Designing a minibinder against Listeria SecB

The target is the preprotein translocase subunit SecB from Listeria.

Target sequence: MKLKNSIFRFENPVLTDMYFKVNDDFIKEKMDTDTESANGSIMVKREDDELNEALVRLTIIIGEKGDSFPFELKLTMESKFLWQEGIDEETINTLLTVNAPALLLAYIRPMVSSITDSSEYPTYHIPFIDFASTEMTPTEYND

Starting binder: QRSYKWEEGENGELDASFEMARAYDALGAPEAARAELSTLRDALENNDDPAYQRYLRPRIEDLLRQLDQ

Structure prediction before any mutation:
Amino acid sequence: MKLKNSIFRFENPVLTDMYFKVNDDFIKEKMDTDTESANGSIMVKREDDELNEALVRLTIIIGEKGDSFPFELKLTMESKFLWQEGIDEETINTLLTVNAPALLLAYIRPMVSSITDSSEYPTYHIPFIDFASTEMTPTEYND
Amino acid sequence: QRSYKWEEGENGELDASFEMARAYDALGAPEAARAELSTLRDALENNDDPAYQRYLRPRIEDLLRQLDQ
Repeated sequence: MKLKNSIFRFENPVLTDMYFKVNDDFIKEKMDTDTESANGSIMVKREDDELNEALVRLTIIIGEKGDSFPFELKLTMESKFLWQEGIDEETINTLLTVNAPALLLAYIRPMVSSITDSSEYPTYHIPFIDFASTEMTPTEYND
Repeated sequence: QRSYKWEEGENGELDASFEMARAYDALGAPEAARAELSTLRDALENNDDPAYQRYLRPRIEDLLRQLDQ
């Protein structure tokens, strides 16, 4: 049996915003089923750089207005992330902009599957998102 | 204003564990990463979703190999 290391940890993620609406104008022949139907944004908030903690929020948006996708779904989840003293700022920045969003997405995926499985449309499964290479903007512009 | 906490599925929890191991690797903490992957591999043995096992097991093994470098 091995004890868990506390070098990097997070609080139980919470859902802070949710929107789901069936697209009444959906046209089956125009459906786009690839990974481009899912977009997202990241917000990172550190109140005090001397505290080894930050709030990270991930918003995932699936579908768009129009007739090419059967629904619009928006989910926002957040958690507080904490780390051990002595970690350099470049590594902390990577943890907060890459690893923390990936952890939040792990919680969002089953929610998306559950919500879409409750609809008359096929269950939607969020594809892999590489946060290291994805240009996600921490942004007020999506609110 | 209300917020609701959704219960994650079993596979979501396993995904989160794998992402923790990746985080430990990024931190330069290979022993913590191995510990997480060892626990995850044991949990996956009890998982009743063969398609999910085929998805996650190679990812676990690849990361373990990367840690051995």

All the structures and outcomes here are computed predictions, plausible but untested by experiment.

Step 1. We compare S3D/L27K with the reference, our best binder so far and for now the starting design, and predicted binding favors the reference. Binder L27, in helix 1, rests against the target's I7, F8, I87 and L95, while S3, in a loop, only grazes target L15. The variant has no reliable placement. Putting a charged lysine among those greasy side chains is the likely problem, though the swaps are not separated.

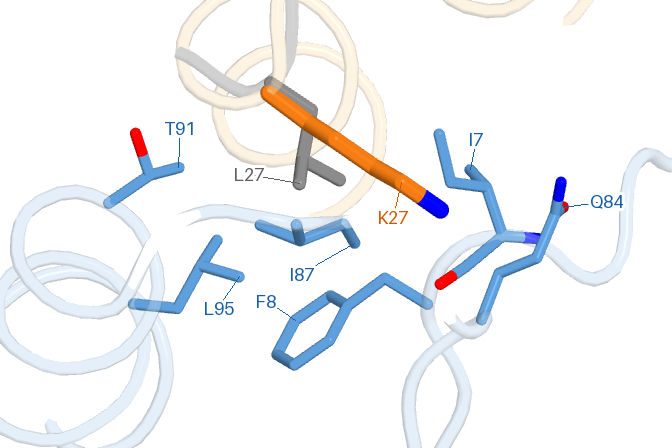
L27K near target I7, F8, I87 and L95, with the variant overlaid on the earlier pose; in the close-ups, old side chains are gray, new ones orange and target residues blue. These views use one predicted model apiece and draw its polar contacts as dashes; the description keeps to bonds found in a majority of the models.

Step 2. As a result of R22M/A26D, predicted affinity decreases. Both positions lie in helix 1, where R22 brushes target N99 and A26 brushes T91 and N99. The model cannot settle on a pose for the variant. Losing a positive charge and adding a negative one might matter, but such faint contacts explain little.

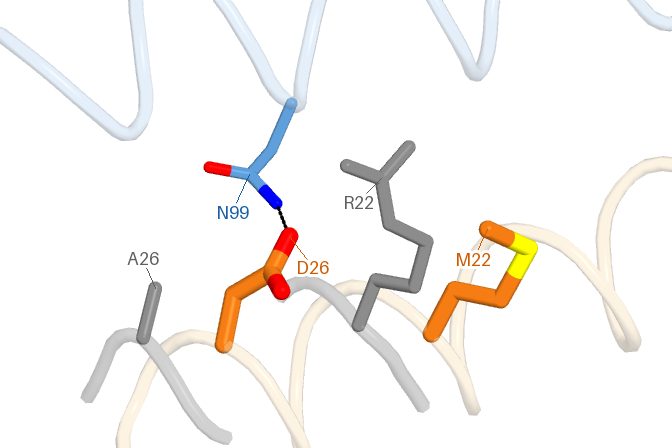
R22M and A26D beside target N99.

Step 3. Following S3P/E19D, the binder is expected to bind more weakly. E19, in helix 1, lies against target A102 and L103, and S3 is marginal. Again the pose is uncertain. Aspartate keeps the charge but is a carbon shorter, so it may cover that nonpolar surface less well; the loop proline could also contribute.

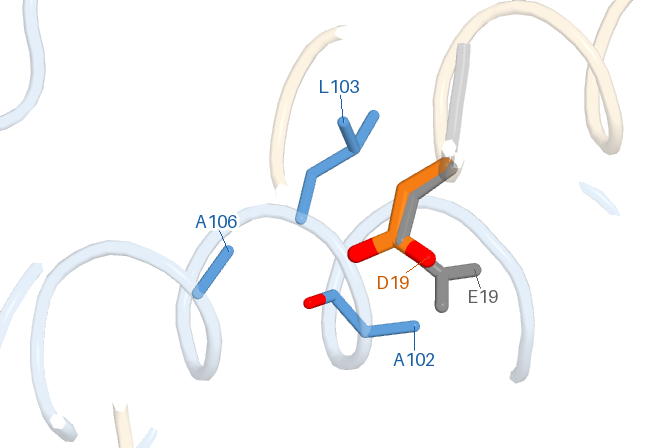
E19D near target A102, L103 and A106, with the variant overlaid on the earlier pose.

Step 4. With R59H in place, modelled binding is stronger than for the reference. R59, in helix 3, has no lasting partner, whereas the histidine sits against target F128. The binder also repositions, and its Y55 gains a hydrogen bond to target R109. A compact ring probably suits the phenylalanine better than a long, flexible, charged chain does. This variant becomes the reference.

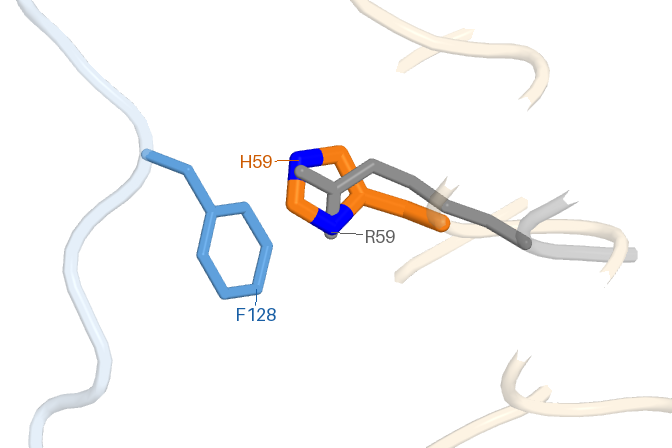
R59H beside target F128.

Step 5. The binder bearing E19L/H59W is predicted to stick far worse than the reference. The swaps replace the glutamate on target A102 and L103 and the histidine on F128, and no dependable pose remains. Both add hydrophobic character, which is evidently not enough. Tryptophan may be too bulky, or the glutamate's polar tip may be needed.

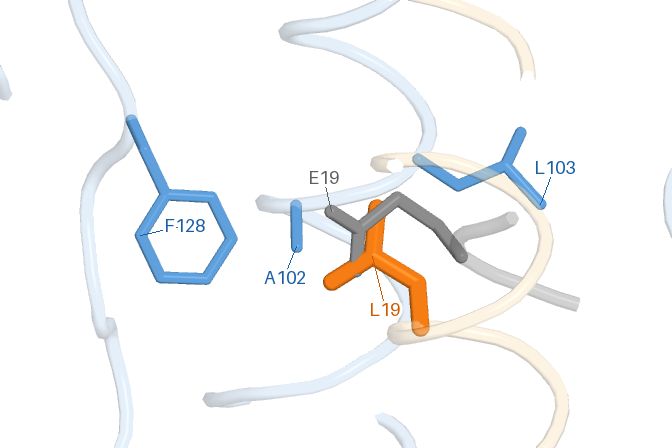
E19L, with target A102, L103 and F128 drawn.

Step 6. With D15S installed, we expect an inferior binder. In the reference, this helix 1 aspartate touches target A106 and forms a salt bridge with R109. Serine keeps the A106 contact but gives up the bridge, and binder Y55 loses its hydrogen bond to the same arginine. Since this is a lone swap, it is good evidence that a negative charge belongs opposite R109.

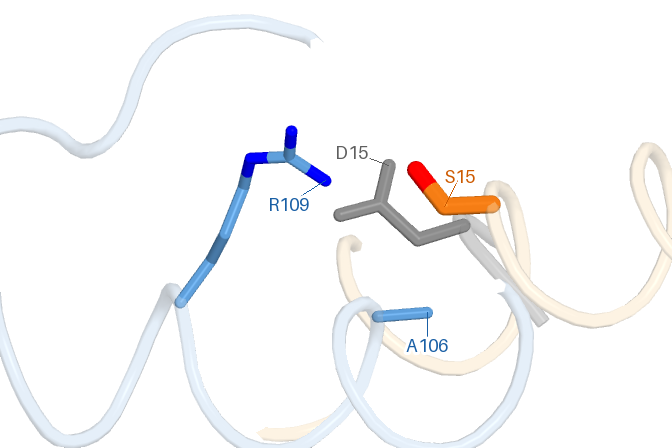
D15S near target A106 and R109.

Step 7. Set A32V/H59E against the reference, and the predicted advantage goes to the reference. A32, in helix 2, skims target N5, and valine makes no lasting contact. Glutamate at 59 lets go of target F128, the pose moves, and the hydrogen bond from binder Y55 to target R109 disappears. Replacing a ring with a carboxylate beside phenylalanine seems the likelier cause.

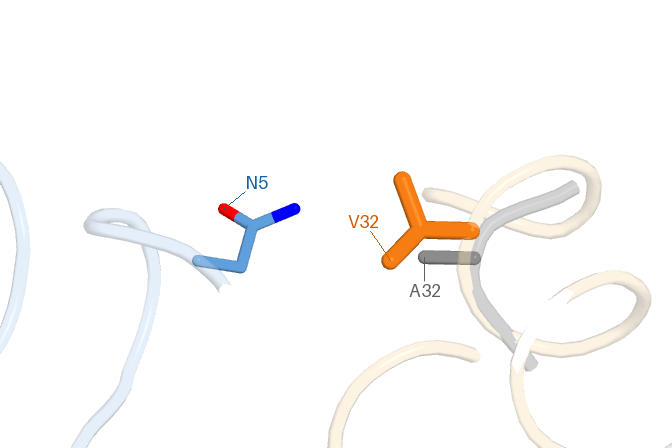
A32V near target N5.

Step 8. As a result of G12A/Y55F, computed affinity increases sharply. In helix 1, G12 only grazes target A106 and P110, while alanine nestles against Y107 and should also steady the helix. In helix 3, removing the hydroxyl from Y55 sacrifices its hydrogen bond to target R109, but the ring stays against that arginine and now reaches P127 and F128. In the altered pose, binder L56 meets F128 too. Broader nonpolar contact apparently outweighs the lost bond, though we cannot divide the credit. Both swaps enter the reference.

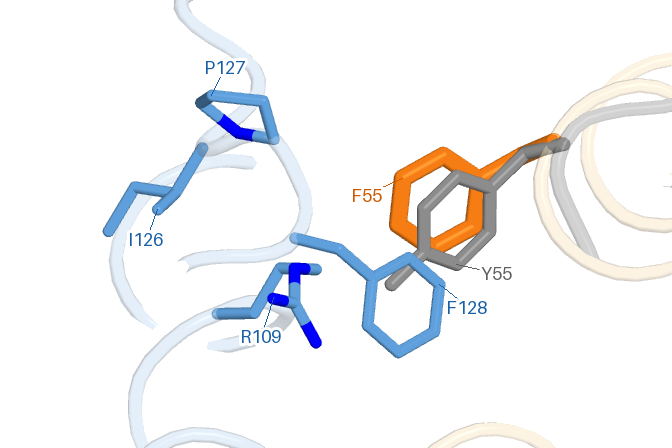
Y55F among target R109, I126, P127 and F128.

Step 9. Following Y24F/F55V, predicted binding is weaker. Y24, in helix 1, hydrogen-bonds to target N5 and leans on N5 and I7; phenylalanine cannot make that bond and merely brushes I7 and F8. Valine at 55 loses the hold on target R109, P127 and F128, presumably for lack of reach, and binder L56 leaves F128 as the pose changes. Either loss could account for the result.

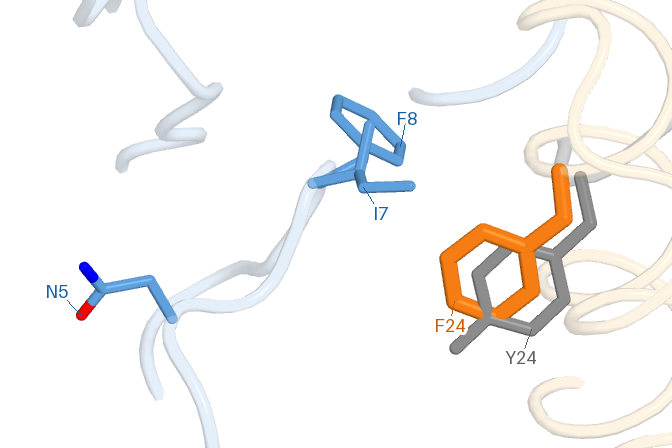
Y24F near target N5, I7 and F8.

Step 10. With E13R/A23V in place, binding is expected to be weaker than for the reference. Both are in helix 1, and neither residue at 13 engages the target steadily. A23 fits against target F8 and N99, and valine adds L95. However, binder M20 comes away from target F8 and F10, and Y24 from I7. The branched side chain may act as a wedge, gaining a contact at its neighbors' expense.

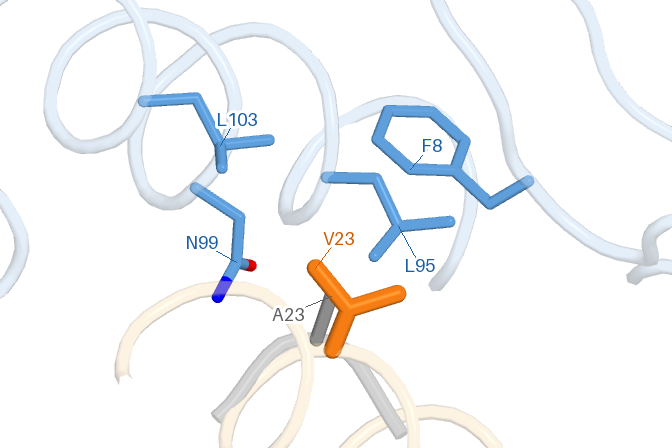
A23V among target F8, L95, N99 and L103.

Step 11. The binder bearing D15L/E19W is modelled as sticking far worse than the reference. It has no trustworthy pose. Leucine cannot replace the salt bridge from D15 to target R109, already implicated in step 6, and tryptophan may crowd A102 and L103, where E19 normally rests.

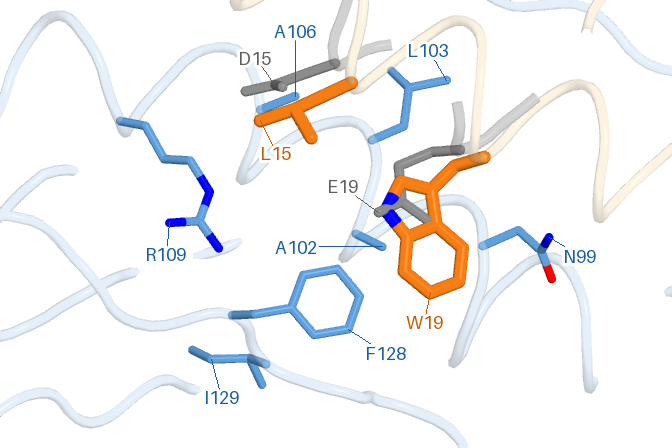
D15L and E19W near target A102, L103, A106, R109 and F128.

Step 12. With A26V/Q66E installed, the model predicts a superior binder. A26 only skirts target T91, T94 and N99, whereas valine makes firm contact with T94 and L95. Position 66, in helix 3, has no regular partner before or after. The valine is therefore the probable source of the gain, filling nonpolar space that the aspartate of step 2 would suit poorly, although a charge effect from E66 remains possible. We carry both forward in the reference.

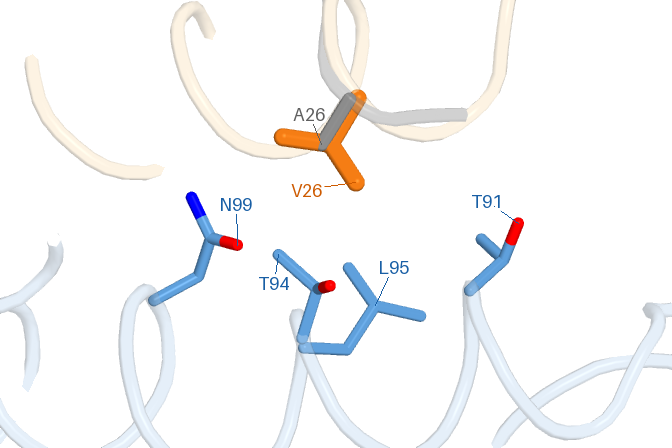
A26V near target T91, T94, L95 and N99.

Step 13. For M20Q versus the reference, predicted binding favors the reference by a wide margin. M20, in helix 1, is cradled by target F8, F10 and L103. Glutamine trades this for a hydrogen bond to the backbone of F8, and binder Y24 slips off target I7. The side chains are similar in length, so the likely lesson is about polarity: that bond does not repay the lost hydrophobic packing.

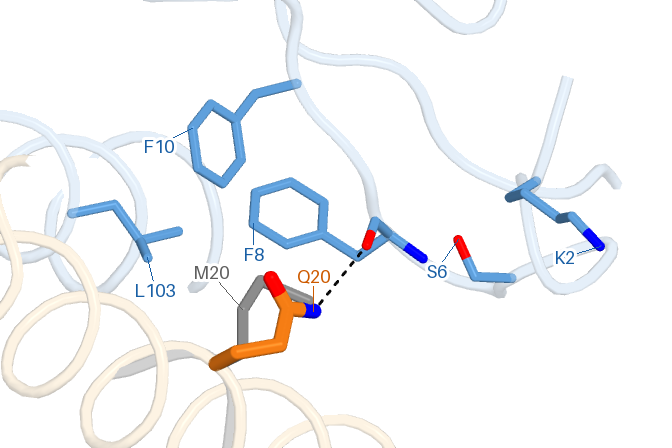
M20Q among target F8, F10 and L103.

Step 14. As a result of E13R/D15P, expected affinity drops steeply. E13 now lightly touches target Y107, and arginine does not keep even that. Proline at 15 loses the salt bridge to target R109 and only grazes A106. The binder shifts, pulling its F18 and L56 off target F128 and its F55 off P127. Proline may compound the missing charge by distorting helix 1.

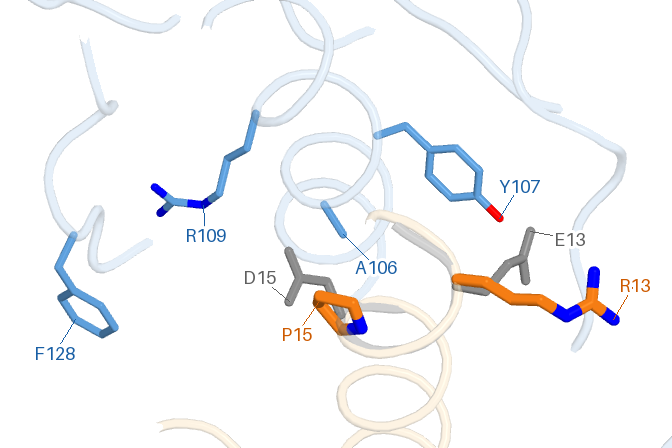
E13R and D15P near target A106, Y107, R109 and F128.

Step 15. Following E19R/R22T, the binder is predicted to bind much more weakly. Locally, things look fine: R19 still lies on target A102 and L103, T22 turns a faint contact with N99 into a hydrogen bond, and binder L27 picks up F8. But the pose changes, binder D15 and F55 both lose target R109, and binder F18 loses F128. Reversing the charge at 19 may unsettle the region around that positively charged arginine.

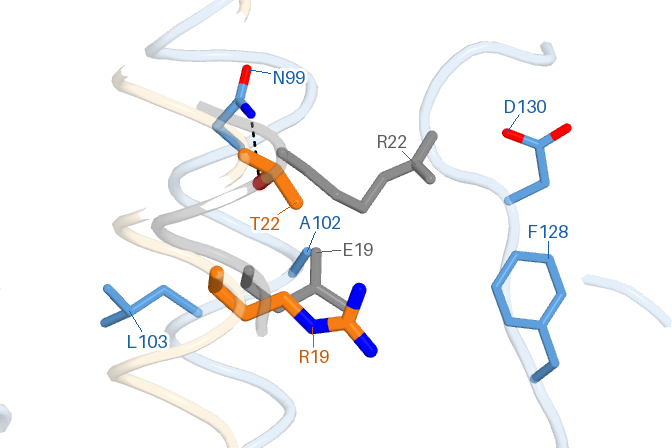
E19R and R22T near target N99, A102, L103, F128 and D130.

Step 16. With E13P/E36S in place, computed binding is weaker than for the reference. Proline turns a glancing contact with target Y107 into closer contact with A106 and Y107, while position 36, in helix 2, has no steady partner either way. In the shifted pose, binder W6 gains target R9 and L27 gains F8, but A12 loses Y107 and F55 loses R109. The new contacts seem to be worth less than those they displace.

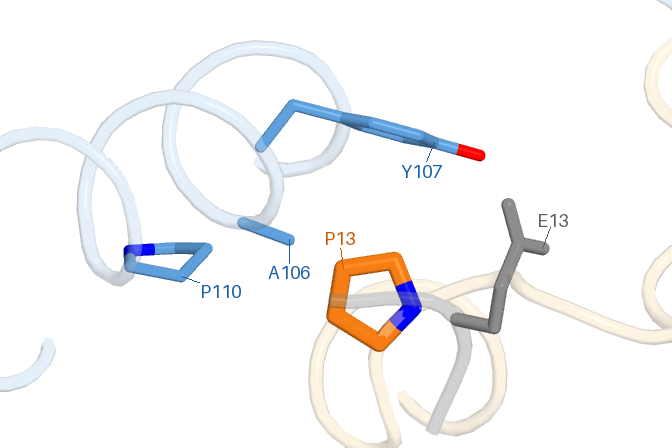
E13P near target A106, Y107 and P110.

Step 17. The binder bearing E13R/A23G is expected to stick far worse than the reference. Arginine again gives up the light touch on target Y107. Without its methyl group, position 23 loses target F8 and only skims L95 and N99, although binder L27 gains F8. Glycine probably leaves a gap and loosens the helix. Taken with step 10, this suggests alanine is the best fit, with the caveat that both variants also carry E13R.

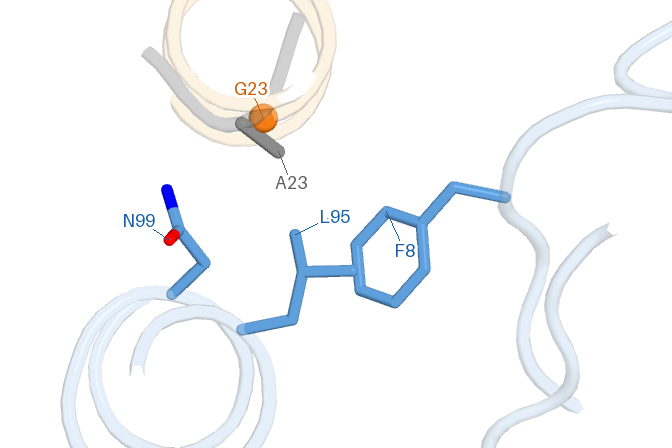
A23G near target F8, L95 and N99.

Step 18. With Y4K/M20Q installed, we again predict an inferior binder. Glutamine repeats its behavior from step 13, bonding to the backbone of target F8 while the packing with F8, F10 and L103 is lost, as is binder Y24's contact with I7. Position 4, in a loop, makes no steady contact with either side chain. The setback is smaller than with M20Q alone, which the contacts do not explain.

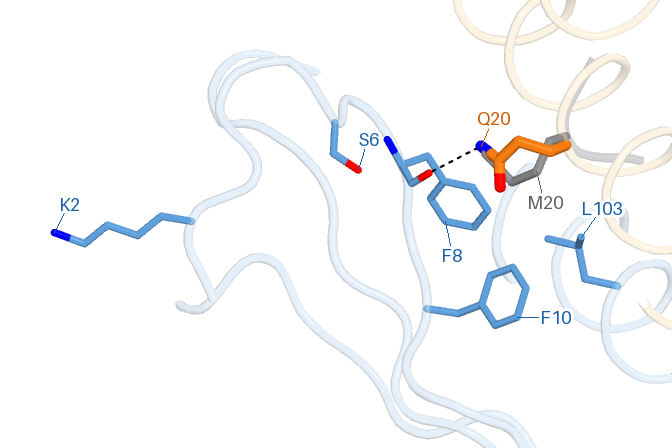
M20Q with target F8, F10 and L103.

Step 19. Comparing E13D/E36W with the reference, the predicted advantage lies heavily with the reference. Aspartate at 13 brushes target Y107 much as glutamate does. Tryptophan gives the previously unengaged position 36 contacts with target K2 and L3, but the pose moves and binder Y24 loses I7. Reaching for the start of the target chain may draw the binder out of a better fit.

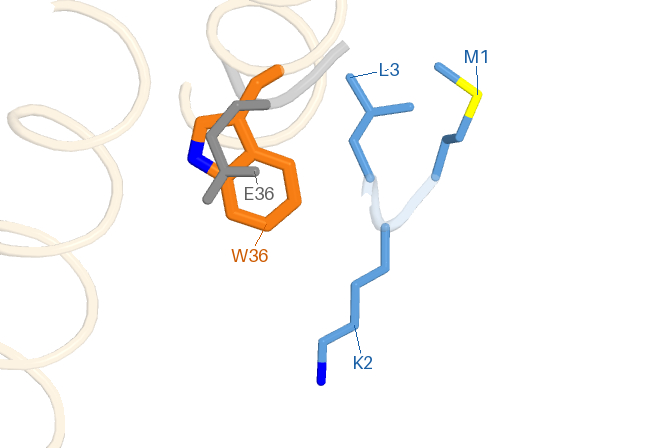
E36W beside target M1, K2 and L3.

The best design overall is the one from step 12, which differs from the start by G12A/A26V/Y55F/R59H/Q66E. It is predicted to bind far better than the starting design, and its interface is modelled with confidence.

Final binder: QRSYKWEEGENAELDASFEMARAYDVLGAPEAARAELSTLRDALENNDDPAYQRFLRPHIEDLLRELDQ

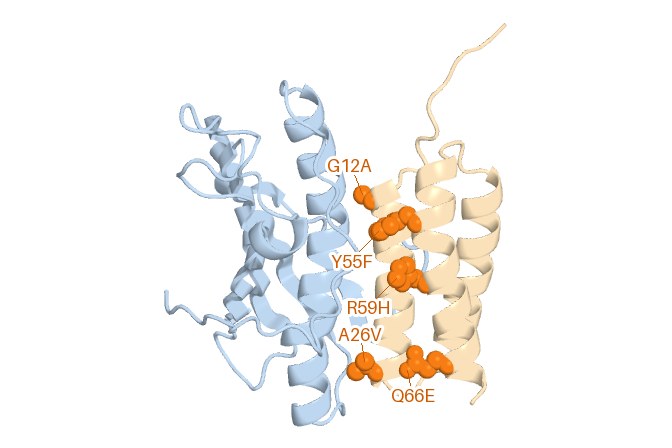
The whole final complex, with the target pale blue, the binder pale orange and the side chains that differ from the start as orange spheres.

So what does this target want? The predictions favor a largely nonpolar face on binder helix 1. That means small alanines at 12 and 16 against target Y107, and another at 23 against F8 and N99. It means methionine at 20 among target F8, F10 and L103, tyrosine at 24 on I7, valine at 26 on T94 and L95, and leucine at 27 against I7, I87 and L95. The acids matter too: binder D15 pairs with target R109, and E19 lies over A102 and L103. Every replacement of E19 fares worse, though always alongside another swap.

The predictions also favor surrounding target F128 with rings and nonpolar side chains: binder F18, together with F55, L56 and H59 from helix 3, with F55 also covering target R109 and P127.

They argue against polar or charged residues at 20 and 27, losing the acid at 15, shrinking the ring at 55, and moving away from alanine at 23. Variants with new prolines or tryptophans also do poorly, though these swaps never come alone. Above all, in these models a new contact tends to help when it extends the existing packing, and to disappoint when it comes at that packing's expense.